A binder for this site has to satisfy several kinds of chemistry at once. The target, a DOMON-like domain-containing protein from Pseudomonadota, presents aromatic rings and loop prolines alongside glutamates and an arginine. Covering the nonpolar surfaces is generally favorable, but any charged or polar group that loses its water in the process needs a new partner.

The target sequence is: MRRALTRHPTTPCPAVETIEVEAGRTSRGGLALRYRLRGVLADLIVPGPAVPARMDGLWEHTCFEAFVSFGGDGYLEFNVAPSGRWAAYRFEGYRKGMAPFETDPPRIEVEAGASQLDVRVDLALPEAGPVRLGLTAVIEAADGGLSYWALAHPPGPPDFHRAETRVLAL

The binder is a nanobody (VHH), which starts as: QVQLQESGGGLVQPGGSLRLSCAASGFIYKNDWLSWVRQAPGEGREWVSSIQVKYGNTYYADSVKGRFTIARDNVKNTLYLLMDSLKSDDTAVYYCARFSPNGSDMSWGQGTQVTVSS

Predicted complex (target, then binder):
């Protein structure tokens, strides 16, 4: 599946032309994701390579995210930074009961050039079966401004945790 | 660190009105978003309304649009939810919250009960 993320209209980012995403299922119930940003990377803050590790707070900087629901009110959030740092969280419902989610480290591959950033992620999921998936990005501009990108933005403020953002069935 | 305290809940008949208040102590940045979120018995949390602190833009869930009004008093650092034409399915605990739009950095009040029954 291939789609473009939509920038929330309250958060301009002229340095980014497009963010395209691809998503698929593996035979073992995992997710294969690809985020392709095109734009002027010199006008963005993109974290450079670091030792791969879990790290909180990645959403405060340039970060790619996936929100996964298996039905019911609970969901998972995966954050992947271009540095190779990552995080995973479990929620009992809309912004409720947040806890670290223990999972195998995702496989993360990053390619960056002057005009594009290509991030590929393989995620393990805790169970098989259909999911609803929200794909999002936070993009930090060189002036420190953040823009919020998602497959869908429900009415109101940018809010990746709302179920209406999880528009992709896999 | 901000702390939030709701008040103004209670028992009201269908068609009635209530005003909820949320006193904030601590610093609220001008780029913050302040929200009301509710949870009915046996249900998940439901976003109700938000106000953008910097510009005052207001947003409402479809289920409350036209009946509820969110407002903020910057001087008193207080958030309000004016609820009119209340229905039985508005019965819930109402929480005041400060959200970062994209993350898990959230501040929540303790909640105030609203009960709409005949």

Residues are numbered sequentially along each chain, with no antibody numbering scheme. All structures and effects here are computed rather than measured, and each outcome reflects how a structure prediction model scores the interface.

In the starting model, the binder's Trp33, Trp47, Ser50 and Tyr59 gather around target Pro157. The binder's third variable loop, CDR3, hydrogen bonds to target Arg95 through its backbone and reaches target Trp59, Tyr148 and Phe160. Each variant is made from the baseline, the best design so far, and compared with it.

Pro101Glu, in CDR3, scores below the baseline. The proline rests against target Tyr148 and Pro158, and its backbone hydrogen bonds to target Arg95. The variant cannot be placed with confidence, so its contacts are unknown, but a flexible, charged side chain is plausibly a poor substitute for a rigid ring among other rings. Proline stays.

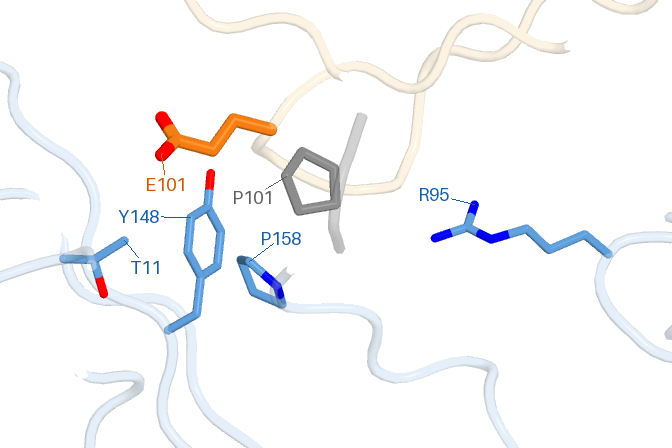
Pro101Glu is laid onto the earlier design's pose, with the old side chain in gray, the new one in orange, and target Thr11, Arg95, Tyr148 and Pro158 in blue. These views use one predicted model apiece and draw its polar contacts as dashes; the discussion ignores those that don't recur across predictions.

Ser100Asp, one position earlier, leaves predicted affinity about the same. Both residues hydrogen bond to target Arg95 through the backbone, which needs no particular side chain. Elsewhere, binder Trp33, Lys54 and Phe99 gain contacts while framework residues Arg45 and Trp47 lose some, and these shifts may cancel. The edit is not kept.

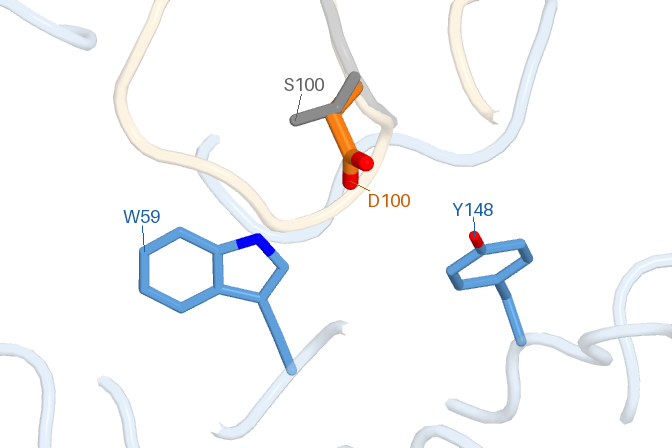
Ser100Asp is shown with target Trp59 and Tyr148.

Ser104Asp, further along CDR3, is predicted to diminish binding. The serine lies against target Trp59 and Met98, whereas the aspartate variant has no reliable modelled position. A larger, charged group may be hard to accommodate beside these mostly nonpolar neighbors. The baseline is unchanged.

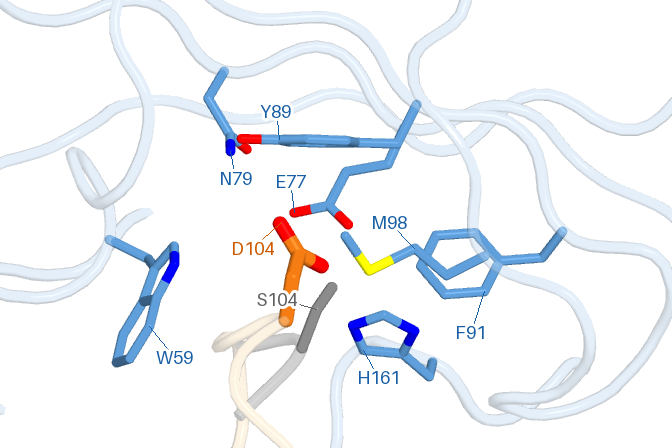
Ser104Asp appears among target residues including Trp59, Glu77, Phe91, Met98 and His161.

With Ser100Asn, the modelled interaction gets stronger. Asparagine keeps the backbone hydrogen bond to target Arg95 and adds packing against target Trp59. Binder Trp33 now meets target Thr10, binder Lys54 bonds to the backbone of target Gly144, and binder Phe99 reaches target Pro157. In the framework, Arg45 lets go of target Arg95, and Trp47 of target Tyr94 and Arg162.

The same surrounding shifts accompany Ser100Asp without a gain, so the neutral amide's contact with target Trp59 is the likelier explanation. Ser100Asn joins the baseline.

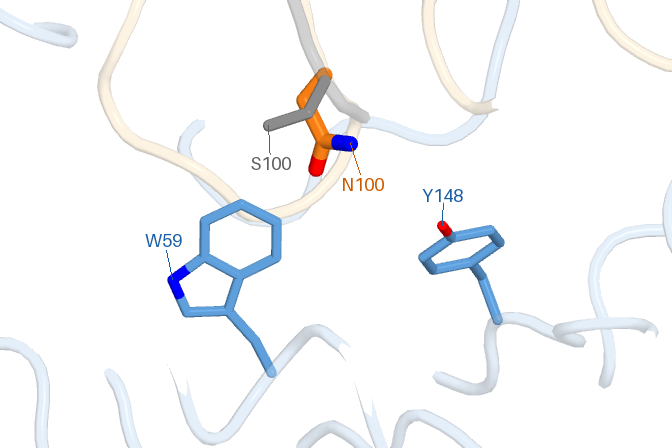
Ser100Asn is drawn beside target Trp59 and Tyr148.

Asn102Phe, in the middle of CDR3, makes predicted affinity fall. In the baseline, this asparagine sits against target Trp59, Val138 and Phe160, hydrogen bonds to target Glu65, and uses its backbone to bond to target His161. Phenylalanine cannot offer the side-chain hydrogen bond and may be too bulky, although its variant is modelled too uncertainly to tell. The edit is dropped.

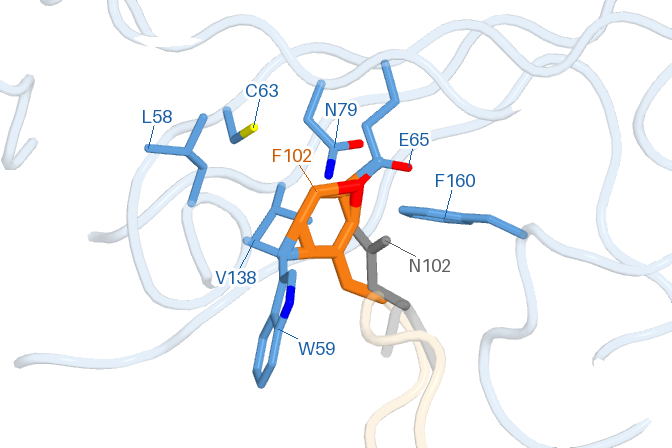
Asn102Phe is shown with target residues including Trp59, Glu65, Val138 and Phe160.

Trp33Pro, in CDR1, scores far below the baseline. The tryptophan spreads across target Thr10, Pro157 and Pro158, and flat aromatic faces are good partners for proline rings. No dependable arrangement emerges for the variant. Proline removes that broad face and also constrains the backbone, and either change could contribute. Tryptophan stays.

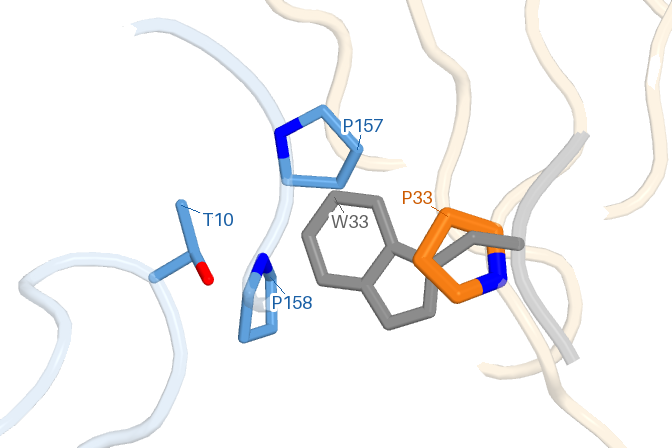
Trp33Pro is laid onto the earlier design's pose beside target Thr10, Pro157 and Pro158.

Lys54Asn, in CDR2, scores about level with the baseline. Lysine hydrogen bonds to the backbone of target Gly144, while the shorter asparagine makes no consistent contact with the target. That bond apparently contributes little, perhaps because water can replace it at little cost. The baseline keeps its lysine.

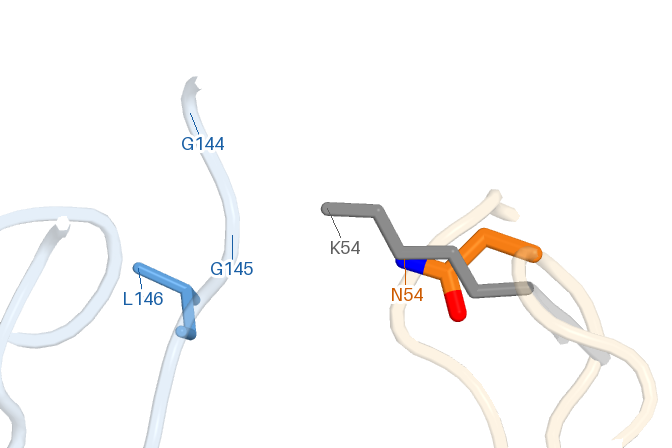
Lys54Asn appears next to target Gly144, Gly145 and Leu146.

Met106Asp, near the end of CDR3, weakens the modelled interaction. Methionine lies along target Tyr94 and Arg95, and aspartate exchanges that packing for a salt bridge to the same arginine. Pairing opposite charges requires stripping some water from both, and here the return seems too small to replace the lost nonpolar contact. Methionine is retained.

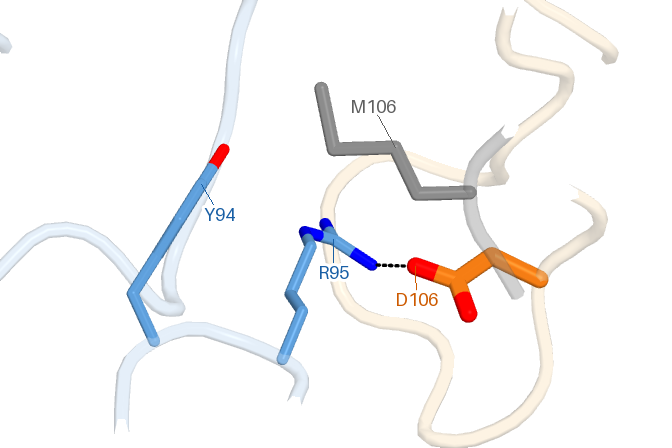
Met106Asp is drawn with target Tyr94 and Arg95.

Phe99Val, at the start of CDR3, is predicted to diminish binding. The phenylalanine contacts target Pro157 and Asp159, while valine only grazes target Arg95. The short, branched side chain probably cannot span the distance to the target's proline loop. The edit is set aside.

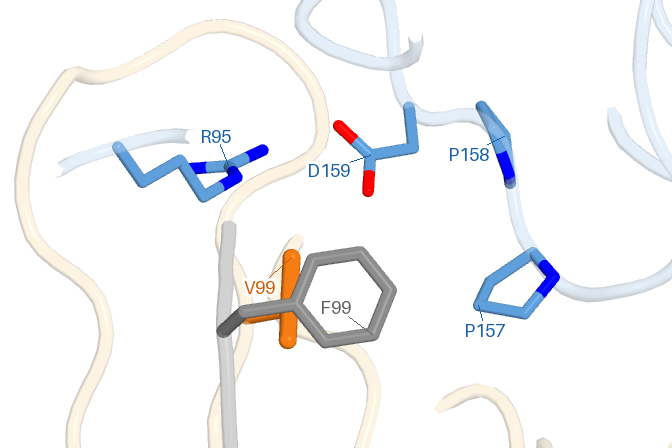
Phe99Val is shown near target Arg95, Pro157, Pro158 and Asp159.

With Ser104Gly, predicted affinity rises. In this baseline the serine packs against target Phe91 and Met98, whereas glycine just brushes those residues and target Arg95 and His161. These lighter contacts do not explain the gain by themselves. Removing the side chain may relieve crowding or let the loop turn more easily, which would also fit the lower score with aspartate. The baseline now carries Ser100Asn/Ser104Gly.

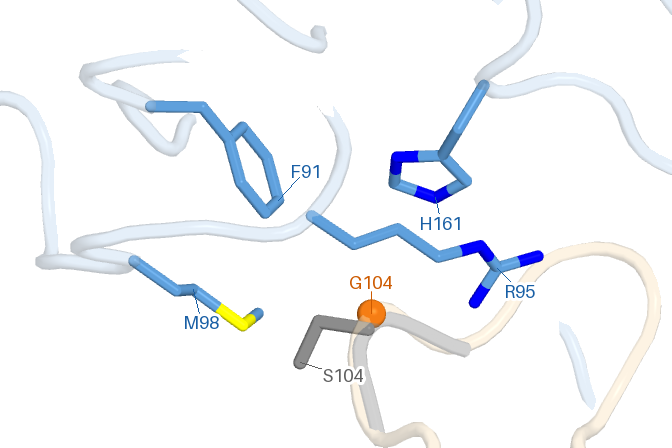
Ser104Gly appears with target Phe91, Arg95, Met98 and His161.

Gly103Asp, at the neighboring position, scores below the baseline. The backbone hydrogen bond to target Arg95 survives, and the new side chain meets target Trp59. However, binder Asn31 loses its contact with target Leu146, and binder Asn102 loses its contact with target Val138. Making room for a side chain may disturb the fit nearby. Glycine stays.

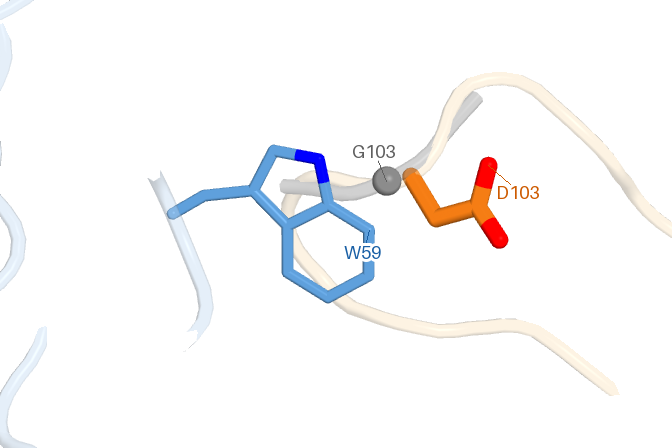
Gly103Asp is drawn beside target Trp59.

Phe99Ile makes predicted affinity fall sharply. The phenylalanine's packing against target Pro157 gives way to a glancing contact with target Arg95, much as with valine. Both replacements are hydrophobic, so the position seems to need the reach or flat shape of the ring as well. The edit is discarded.

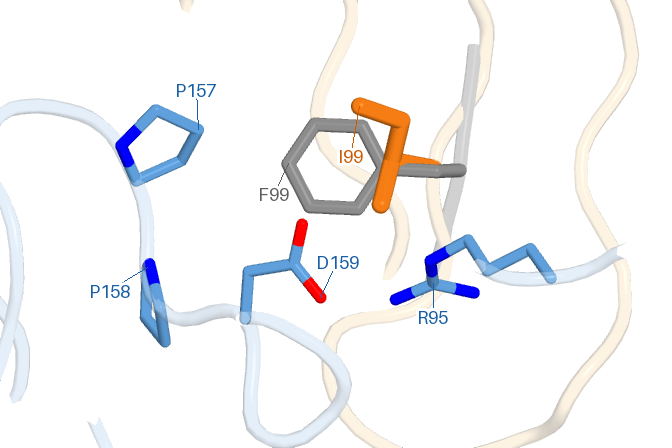
Phe99Ile is shown with target Arg95, Pro157, Pro158 and Asp159.

With Pro101Met, the modelled interaction gets much weaker. The baseline proline nestles against target Tyr148 and Pro158, while its backbone bonds to target Arg95 and to the backbone of target Phe160. The methionine variant has no trustworthy placement. Since a charged and a nonpolar replacement both score lower, proline's compact shape and its restraint on the loop are probably what matter. It remains in place.

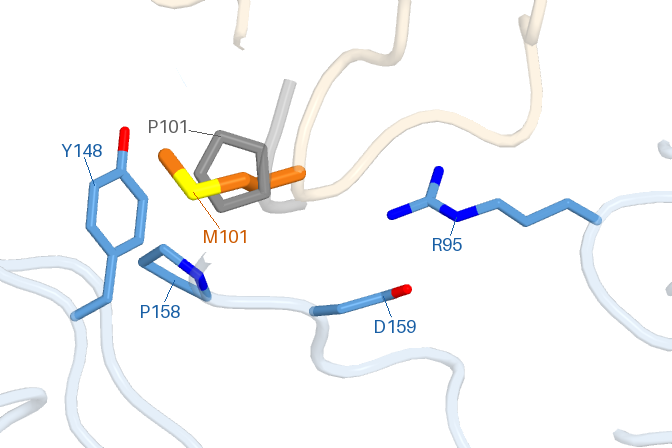
Pro101Met appears among target Arg95, Tyr148, Pro158 and Asp159.

Asn102Val scores far above the baseline. Valine keeps the packing against target Trp59, Val138 and Phe160 and the backbone bond to target His161. It touches target Glu65 without the former hydrogen bond and adds contact with target Tyr148. The gain comes even though binder Trp33 loses target Thr10 and binder Pro101 loses its bond to target Arg95.

A compact side chain may fit this pocket more comfortably than asparagine or the much larger phenylalanine. The baseline becomes Ser100Asn/Asn102Val/Ser104Gly.

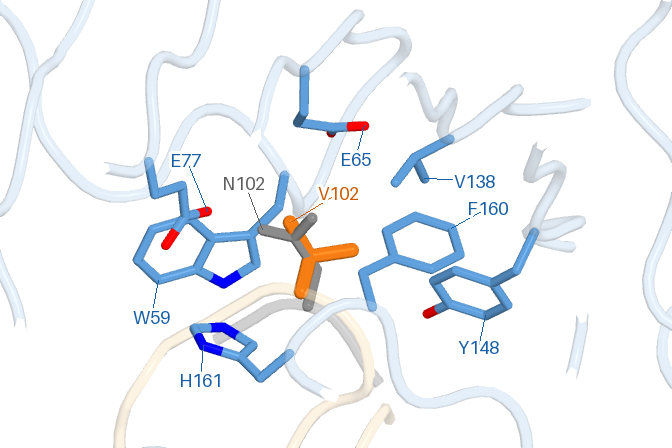
Asn102Val is drawn with target residues including Trp59, Glu65, Val138, Tyr148 and Phe160.

Val102Ser, at the same position, is predicted to boost binding. Serine gives up valine's contacts with target Val138 and Tyr148, but still lies against target Trp59 and Phe160 and keeps the backbone bond to target His161. It also restores a hydrogen bond to target Glu65.

Asparagine makes that bond too, so hydrogen bonding alone cannot explain the order of these variants. A consistent reading is that the pocket favors a small residue first, and then one that can also satisfy the glutamate. Serine replaces valine in the baseline.

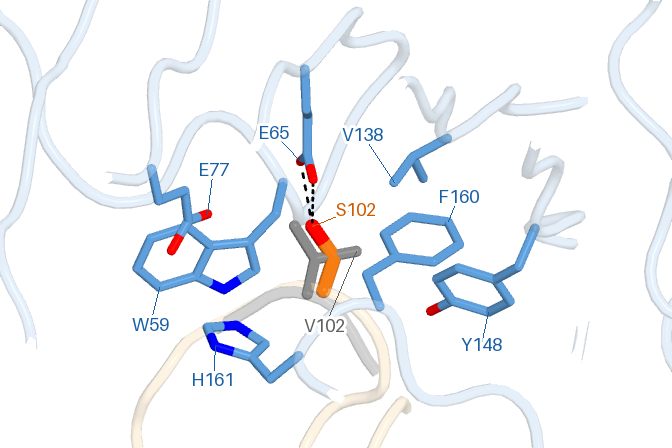
Val102Ser is shown with target residues including Trp59, Glu65, Phe160 and His161.

Gly103Leu is predicted to diminish binding greatly. Leucine retains the backbone bond to target Arg95 and leans on target Trp59. Binder Tyr59 and Gly104 gain hydrogen bonds to target Thr10 and Arg95, respectively, while binder Met106 loses target Tyr94. The contacts do not account for so large a drop, which may reflect strain in a loop shaped around glycine. The edit is not kept.

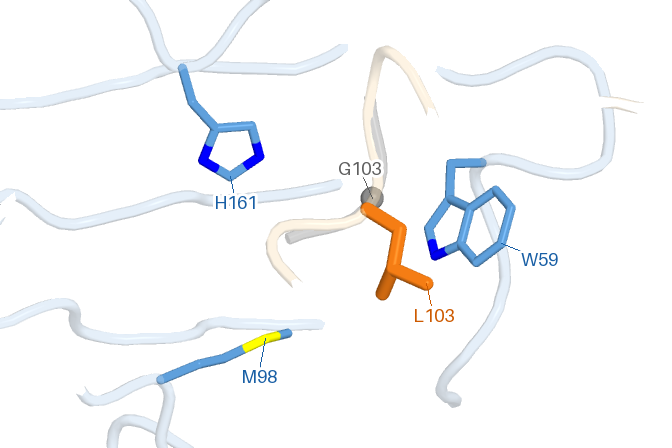
Gly103Leu appears beside target Trp59, Met98 and His161.

Asn31Arg, in CDR1, scores below the baseline. Asparagine hydrogen bonds to target Glu60 and touches target Leu146. Arginine contacts both and forms a salt bridge with the glutamate. The cost of immobilizing and partly dehydrating a long, charged side chain may outweigh that attraction. Asparagine stays.

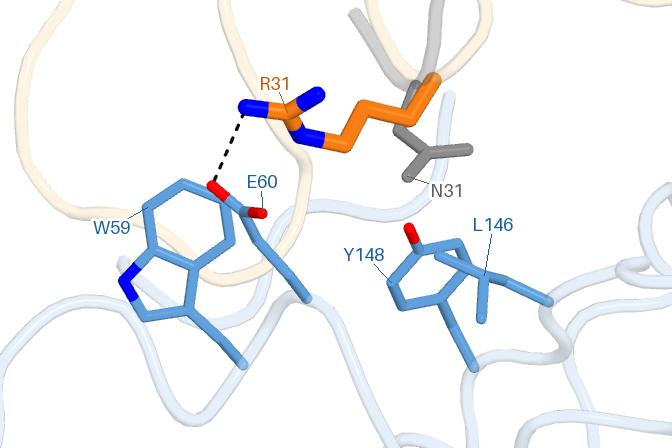
Asn31Arg is drawn with target Trp59, Glu60, Leu146 and Tyr148.

With Gly103Glu, predicted affinity falls steeply. Glutamate preserves the backbone bond to target Arg95 and adds contact with target Trp59, but binder Asn31 loses its hydrogen bond to target Glu60. Aspartate, leucine and glutamate all score lower here, which points to limited room or backbone geometry more than to charge. The baseline keeps its glycine.

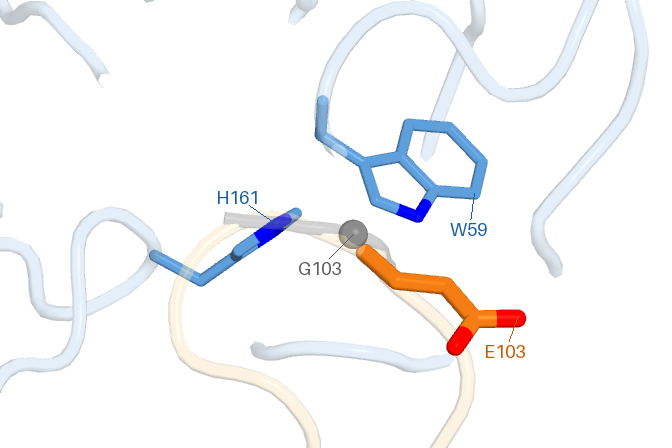
Gly103Glu is shown near target Trp59 and His161.

The best design overall is Ser100Asn/Asn102Ser/Ser104Gly, with all its edits in CDR3. It scores far above the starting nanobody, and its interface is predicted with confidence.

Its sequence is: QVQLQESGGGLVQPGGSLRLSCAASGFIYKNDWLSWVRQAPGEGREWVSSIQVKYGNTYYADSVKGRFTIARDNVKNTLYLLMDSLKSDDTAVYYCARFNPSGGDMSWGQGTQVTVSS

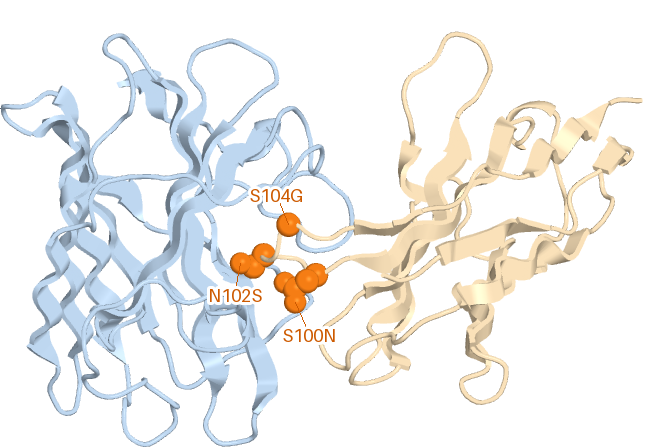
The whole final complex is shown with the target in pale blue, the binder in pale orange, and the side chains that differ from the start as orange spheres.

Against this target, the predictions favor a compact CDR3 whose backbone supplies much of the hydrogen bonding, to target Arg95, Phe160 and His161. Binder position 100 does best with asparagine among the residues tried, and position 101 with proline, set against target Tyr148 and Pro158. Position 102 favors a small side chain beside target Trp59 and Phe160, especially serine, which also bonds to target Glu65. Glycine is preferred at binder positions 103 and 104.

Around that loop, the predictions favor aromatic rings at binder positions 33 and 99 to cover the target's proline loop, methionine at 106 against target Tyr94 and Arg95, and a neutral asparagine at 31 facing target Glu60. Binder Lys54 appears to matter little. They disfavor bulk at binder positions 102 to 104, replacing the rings at 33, 99 or 101, and trading the existing contacts at 31 or 106 for salt bridges.